Interviewer: The target is a GFA family protein from Cyanophyceae, and the binder is an antibody Fv.

Target sequence: MKKTYRGSCHCGAVRYEVDLDLSQGTLKCNCSICTKTRAWLTTVQEDAFRLLSGYADLTEYQFNTKTIHHLFCKHCGVRSFGWGEDSESGRFYAIHISCLDDVLLDDLINAPIGYVDGRQDNWKISPIAIQHL

Starting binder: VH: EVQLVQSGAEVKKPGASVKVSCKASGYGFGFYPIHWVRQAPGQGLEWIGGIYAQSDKTKYRRKFQGRVTMTADTSTSTVYMELSSLRSEDTAVYYCTRGTRFFTSYGFAYWGQGTLVTVSS VL: DVQVTQSPSSLSASVGDRVTITCRSSQSLLDKNGKNKLSWYLHKPGKAPQLLIYGADKLDSGVPDRFSGSGSGTDFTLTISSLQPEDFATYYCLQDWESPYTFGQGTKVEIK

Predicted structure:
Amino acid sequence: MKKTYRGSCHCGAVRYEVDLDLSQGTLKCNCSICTKTRAWLTTVQEDAFRLLSGYADLTEYQFNTKTIHHLFCKHCGVRSFGWGEDSESGRFYAIHISCLDDVLLDDLINAPIGYVDGRQDNWKISPIAIQHL
Amino acid sequence: EVQLVQSGAEVKKPGASVKVSCKASGYGFGFYPIHWVRQAPGQGLEWIGGIYAQSDKTKYRRKFQGRVTMTADTSTSTVYMELSSLRSEDTAVYYCTRGTRFFTSYGFAYWGQGTLVTVSS
Amino acid sequence: DVQVTQSPSSLSASVGDRVTITCRSSQSLLDKNGKNKLSWYLHKPGKAPQLLIYGADKLDSGVPDRFSGSGSGTDFTLTISSLQPEDFATYYCLQDWESPYTFGQGTKVEIK
């Protein structure tokens, strides 16, 4: 069921709302930044995301082709969301599931997880090893 | 494993409508768009349109605009494509296929088995 | 709208031959992220299309390595290094740079 969730960094400086349905899919990736941050995320289009506060408290990191804006709270270091752009769809937001504040445990347990091989730039095929993700 | 299973063949008269279903499994249904592609006898592949199930956003090829409607039922993980005002040239095999997610470009890797729609008087 | 044009429309070849098919786009398919929005498919009557190559040059899982893709921007090539009996089919390129997504007209590869 689609719901409006509130998300935040750890210290609370960065806060947002997002409309999403966890039962429709989530993602874990083995790429370098996702490995180091143990990312568990989903994505939404721009009209489903609203930053409530903390724009000035974000620091940005980009690497490789600089396609994704990885956003961290400059006070606590938590990456609660990021964004990118796609030629077809325009701007999208990556939502880190662990930073949603009002999610029911059953919704987390039942959320489908797709595993992708970002290390090989292969977004359709599960990596060989997923137990550590 | 990712699977797309389509409804069975249809025979329709000119002017009627057809609604083809595509049931998805093995992945988070709303995470990827579903596209529809057809092939008429003796013709190449033709993209019809696509739908993002989570947002209900659709895009259609202009020649089908006004005759095609794509919908999604997230509770059953099923996409529907309805084509109205059928003509004989709409006789084709209709495929659903799973599209790409943002910033990726891996093409259409997963396809339904196809649904033959025959339009005859 | 982006148009893609394949060449040739058909060809006859023998098992073991090297086959080359080209796809030309009316505009660059290289996106801002450095990705070529071009893929290649094999299609046989009665079966769904099969993805061979994505991102212009990346082999899909389970596709034999006799298939390869090359090119960037507007000019792309599919190569079959040594044609096998199962390779007689129609081949399509697809651009997904922007909607409407467009397939090439197809290249039918027939046994000589």

Where do they meet?

Designer: The site spans target Q24 to L27, T42 to D47, and loops around T67, E88 and W123, numbering sequentially along each chain. All structures and binding outcomes here are computed predictions, not assay measurements.

Interviewer: Each round mutates the parent, the best design so far. What does heavy G30T + Y52I do?

Designer: The predicted effect is negative. In the parent, heavy G30 in CDR-H1 hydrogen-bonds through its backbone to target Q24, and heavy Y52 in CDR-H2 bonds to target S89. Threonine restricts the backbone and isoleucine lacks a hydroxyl, so either could hurt, but the mutant cannot be placed reliably enough to tell.

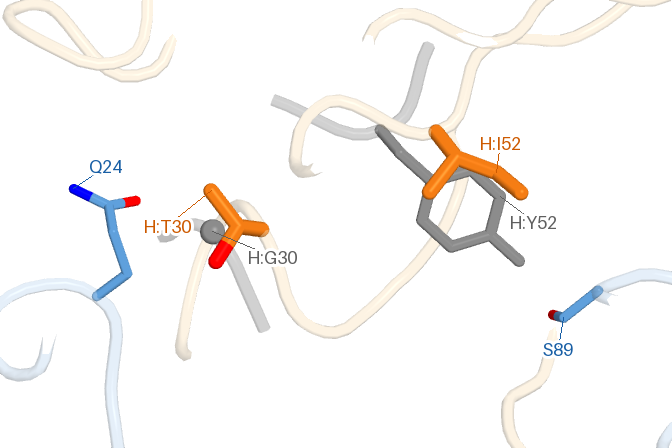
Heavy G30T + Y52I near target Q24 and S89, with old side chains gray, new ones orange and target residues blue. Each close-up shows one of several predicted models, with close polar atoms joined by dashes; the discussion ignores those that don't recur across predictions.

Interviewer: And heavy G28F + light N33Y?

Designer: The pair is predicted to strengthen binding and becomes the parent. Heavy G28 only grazes the target, whereas phenylalanine lies against target Q24, G25 and P112 to G114, plausibly burying open surface. In CDR-L1, light Y33 keeps the contact with target T67 and adds a hydrogen bond to the E85 backbone. The binder also shifts, and neither mutation can take sole credit.

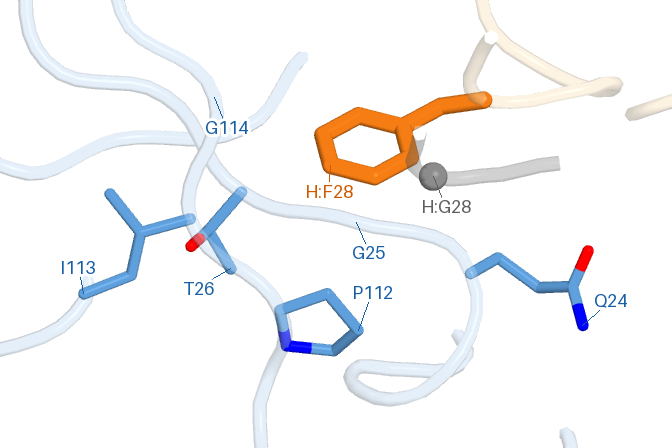
Heavy G28F with target Q24 to T26 and P112 to G114.

Interviewer: What about heavy S55D + R101K?

Designer: It is predicted to be harmful. Heavy S55 in CDR-H2 hydrogen-bonds to target Q45; aspartate loses that bond and puts a negative charge near target D47. In CDR-H3, lysine keeps arginine's bond to target T43, so repulsion is the likelier explanation.

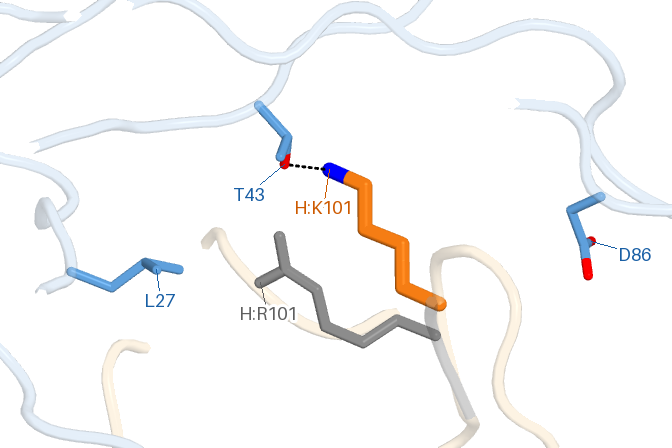
Heavy R101K with target L27, T43 and D86.

Interviewer: How does heavy P33V + F108W fare?

Designer: Its predicted effect is positive, and both mutations carry forward. In CDR-H1, valine rests against target E88, which proline only brushes. In CDR-H3, phenylalanine has no lasting contact, while tryptophan, with its ring NH, hydrogen-bonds to that same glutamate. Together they may give it a better pocket.

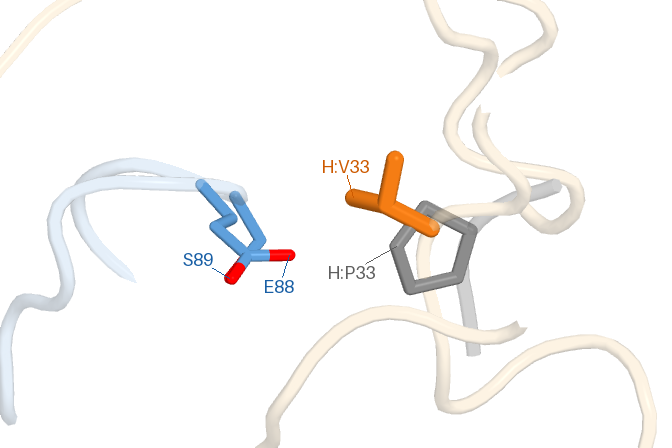
Heavy P33V with target E88 and S89.

Interviewer: And heavy F31S + light Y33Q?

Designer: Binding is predicted to weaken greatly. The parent's heavy F31, in CDR-H1, sits against target G25 and L27, and light Y33 against target K66 and T67. Replacing both rings with polar groups probably costs packing, though the mutant has no trustworthy structure.

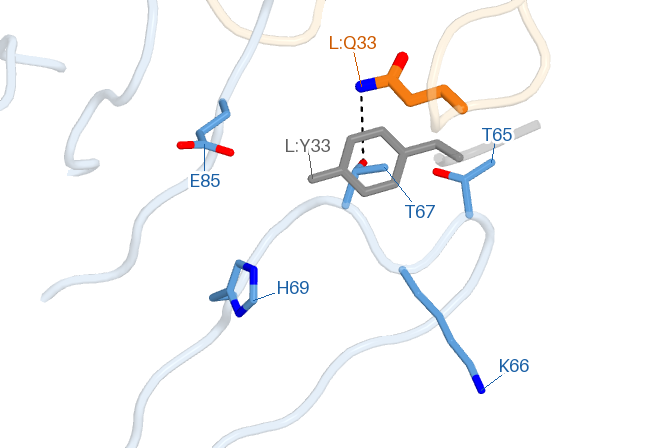
Light Y33Q with target T65 to T67, H69 and E85.

Interviewer: What does heavy T104I do alone?

Designer: It is predicted to be harmless, with no real gain, so the parent stays. Either side chain at this CDR-H3 position leans on target W123, suggesting that the hydroxyl matters little in this parent.

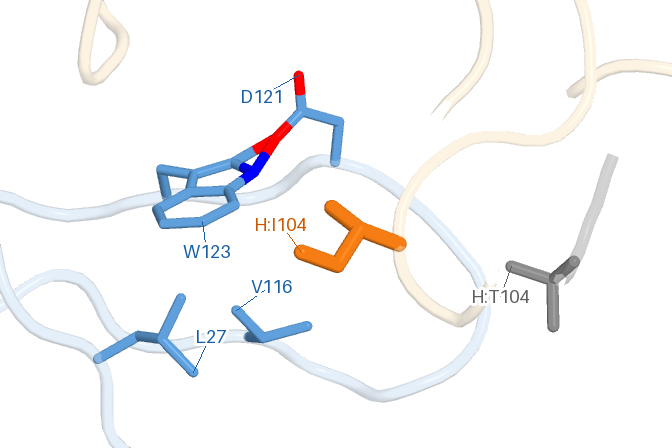
Heavy T104I with target L27, V116, D121 and W123, the old binder overlaid on the new pose.

Interviewer: How about heavy F31I + light K35H?

Designer: The predicted effect is strongly negative. The pair replaces the ring against target G25 and L27 and the CDR-L1 lysine against target T65. Isoleucine is hydrophobic but branches near the backbone and may fit poorly. With no dependable placement for the mutant, the cause stays open.

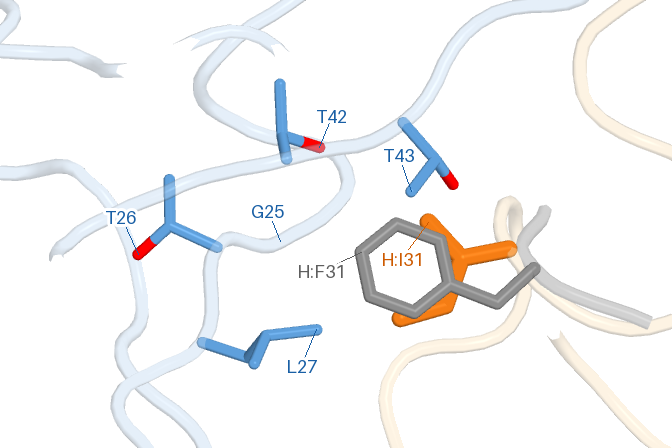
Heavy F31I with target G25 to L27, T42 and T43.

Interviewer: And heavy F31L + light D96K?

Designer: Predicted binding is about unchanged, and the pair is not kept. Leucine leaves target G25 and L27 and only skims T42 and T43 as the binder shifts. In CDR-L3, lysine keeps the backbone bond to target S87 and turns a like-charge encounter with target E88 into a salt bridge. A loss and a gain may cancel.

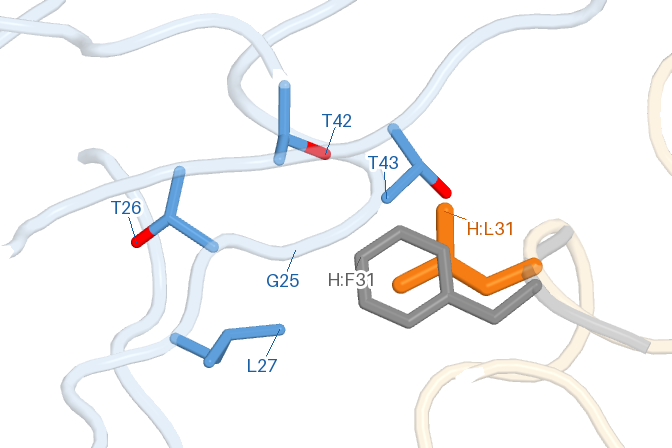
Heavy F31L with target G25 to L27, T42 and T43.

Interviewer: What about heavy F31L by itself?

Designer: That is predicted to weaken binding. Leucine touches target L27 but loses G25, suggesting that the broad ring covers this patch better. It also supports the idea that light D96K compensates in the previous round.

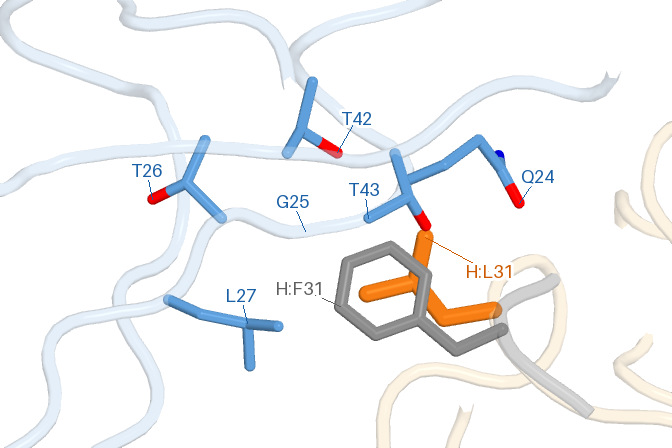
Heavy F31L with target Q24 to L27, T42 and T43.

Interviewer: What comes of heavy Y32I + F103M?

Designer: The predicted effect is negative. Neither residue at heavy position 32 contacts the target steadily. In CDR-H3, methionine keeps the contact with target F92 and adds T43 and a backbone bond to S89. However, heavy F28 loses target G25, P112 and I113, so the local gains may come at the expense of CDR-H1.

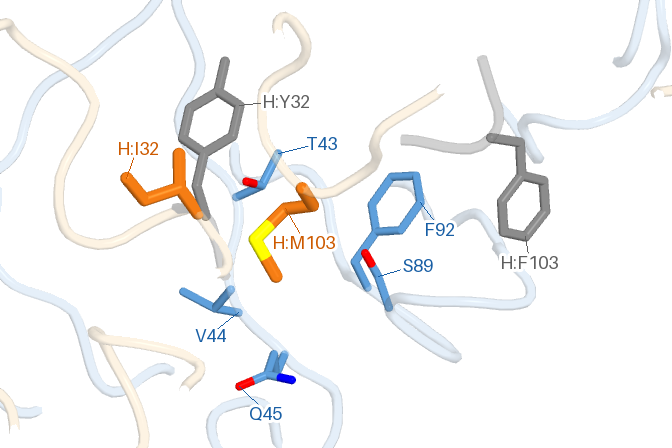
Heavy Y32I + F103M with target T43 to Q45, S89 and F92, the old binder overlaid on the new pose.

Interviewer: And heavy Y106G?

Designer: It is predicted to be helpful and joins the parent. This CDR-H3 tyrosine lies along target N122 to K124 and bonds to the W123 backbone, and glycine gives all that up. Meanwhile heavy R101 gains a salt bridge with target D86 and a hydrogen bond to S89. A smaller, more flexible residue may let the loop settle where its neighbours do more.

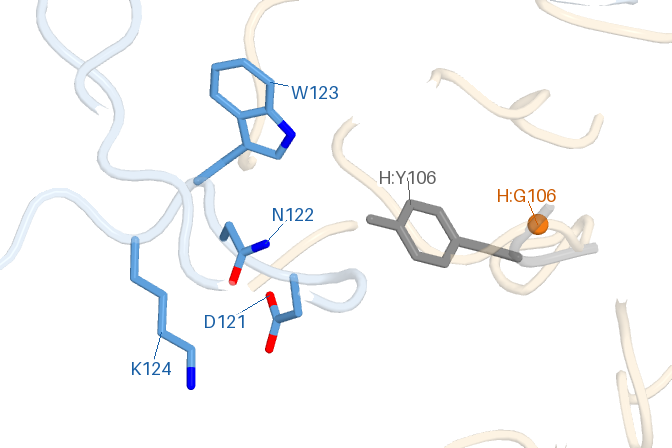
Heavy Y106G with target D121 to K124.

Interviewer: How does heavy F31H + R101L compare?

Designer: It is predicted to be very harmful. Histidine trades packing against target G25 and L27 for hydrogen bonds to T42, T43 and the G25 backbone. Leucine loses arginine's links to target T43, D86 and S89, and the binder moves. The new bonds apparently cannot repay those losses.

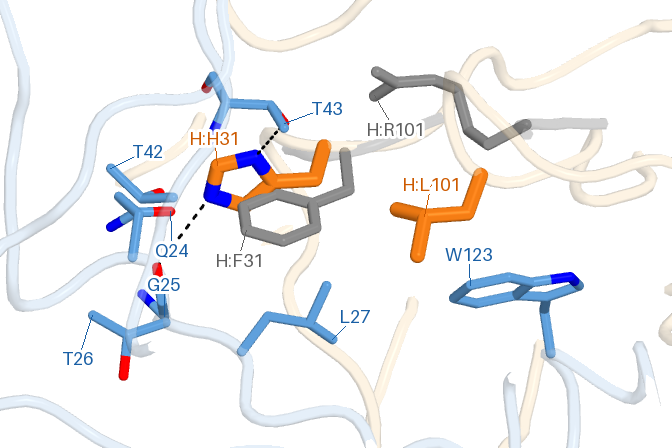
Heavy F31H + R101L with target Q24 to L27, T42, T43 and W123.

Interviewer: And heavy F31H + light K35N?

Designer: Predicted binding weakens. Histidine again forms polar contacts, with target T43 and the G25 backbone, and leaves L27. Asparagine hardly reaches target T65, where lysine rests. Hydrogen bonds must compete with water, so they may be worth less than the packing they replace.

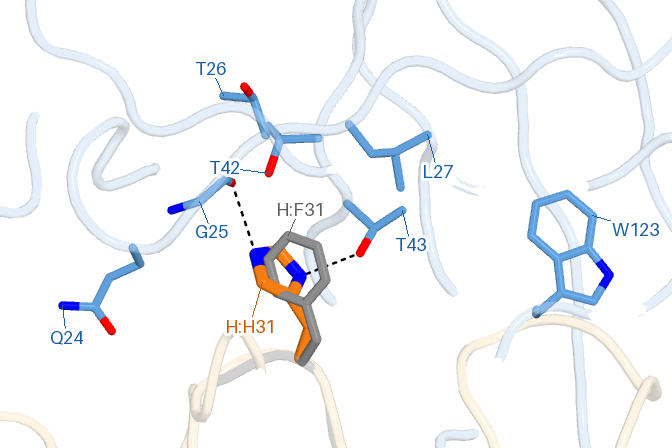
Heavy F31H with target Q24 to L27, T42, T43 and W123.

Interviewer: What about heavy R101L + light W97L?

Designer: Here the predicted effect is negative. Heavy L101 finds target W123 as the binder shifts, and light L97 in CDR-L3 gains a backbone bond to target S87, where tryptophan has no stable contact. Losing arginine's salt bridge and hydrogen bonds probably outweighs both.

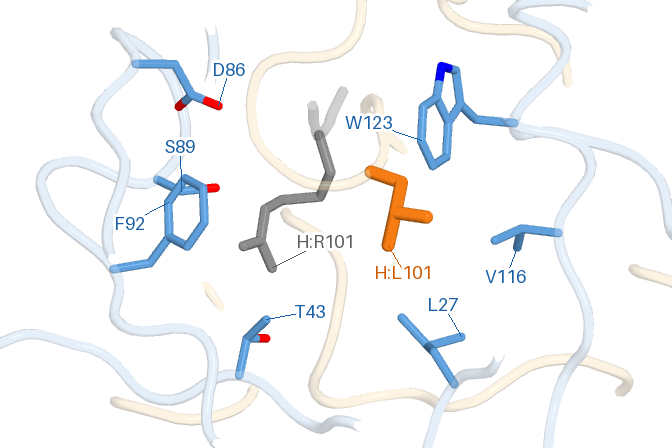
Heavy R101L with target T43, D86, S89 and W123.

Interviewer: And heavy Y27F + light K37S?

Designer: The predicted effect is neutral, so the parent stands. Heavy position 27 in CDR-H1 loses its contact with target W123, while light position 37 in CDR-L1 only grazes target S87 either way. Gains elsewhere, such as light Y33 bonding to target H69, may balance the loss.

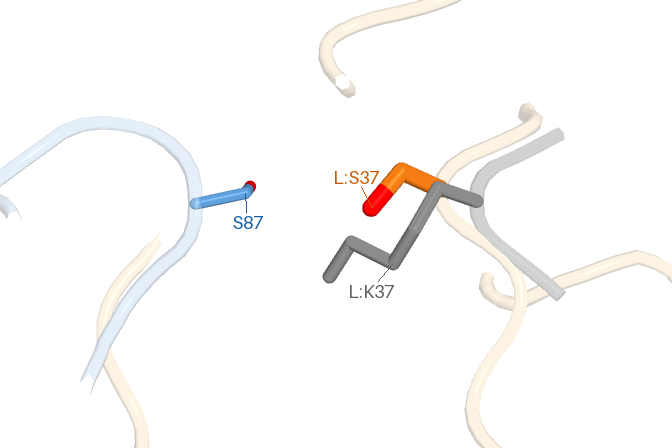
Light K37S with target S87.

Interviewer: What does heavy T100I + T104I do?

Designer: This CDR-H3 pair is predicted to weaken binding. Heavy I100 keeps the backbone bond to target E88 but loses the one from threonine's hydroxyl. Heavy position 104 moves from target Q120 to L27 and W123, and heavy R101 loses its bridge to target D86. The missing hydroxyl is a suspect, though T104I's earlier neutral prediction comes from a different parent.

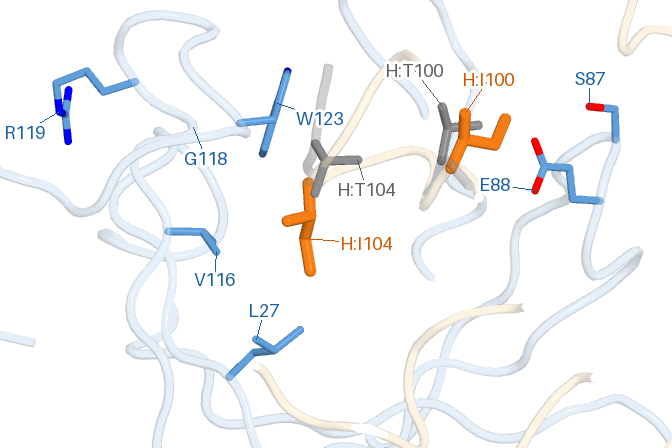
Heavy T100I + T104I with target L27, E88 and W123.

Interviewer: Which design is best overall?

Designer: The one with heavy G28F + P33V + Y106G + F108W and light N33Y. It is predicted to bind far better than the start, with a confidently modelled interface.

Final binder: VH: EVQLVQSGAEVKKPGASVKVSCKASGYFFGFYVIHWVRQAPGQGLEWIGGIYAQSDKTKYRRKFQGRVTMTADTSTSTVYMELSSLRSEDTAVYYCTRGTRFFTSGGWAYWGQGTLVTVSS VL: DVQVTQSPSSLSASVGDRVTITCRSSQSLLDKYGKNKLSWYLHKPGKAPQLLIYGADKLDSGVPDRFSGSGSGTDFTLTISSLQPEDFATYYCLQDWESPYTFGQGTKVEIK

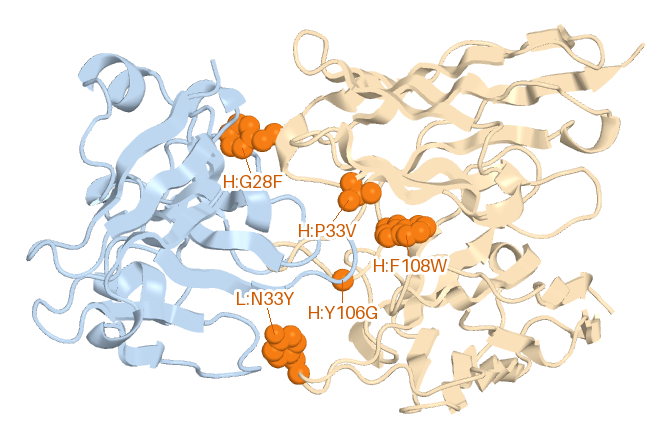
The final complex, with the target pale blue, the binder pale orange and side chains that differ from the start as orange spheres.

Interviewer: So what does this target want from a binder?

Designer: The predictions favor aromatic packing: heavy F28 against target G25 and P112 to G114, heavy F31 against target G25 and L27, and light Y33 against target K66 and T67. The target's acidic loop suits positive charge and hydrogen-bond donors, with heavy R101 at D86 and heavy H35, T100 and W108 at E88, beside the compact heavy V33. Glycine at heavy 106 seems to help that arrangement.

They disfavor smaller or polar replacements for heavy F31, aliphatic residues at heavy 100 or 101, and negative charge near target D47. Most of this rests on paired mutations; only the preferences for heavy F31 over leucine and G106 over tyrosine are isolated.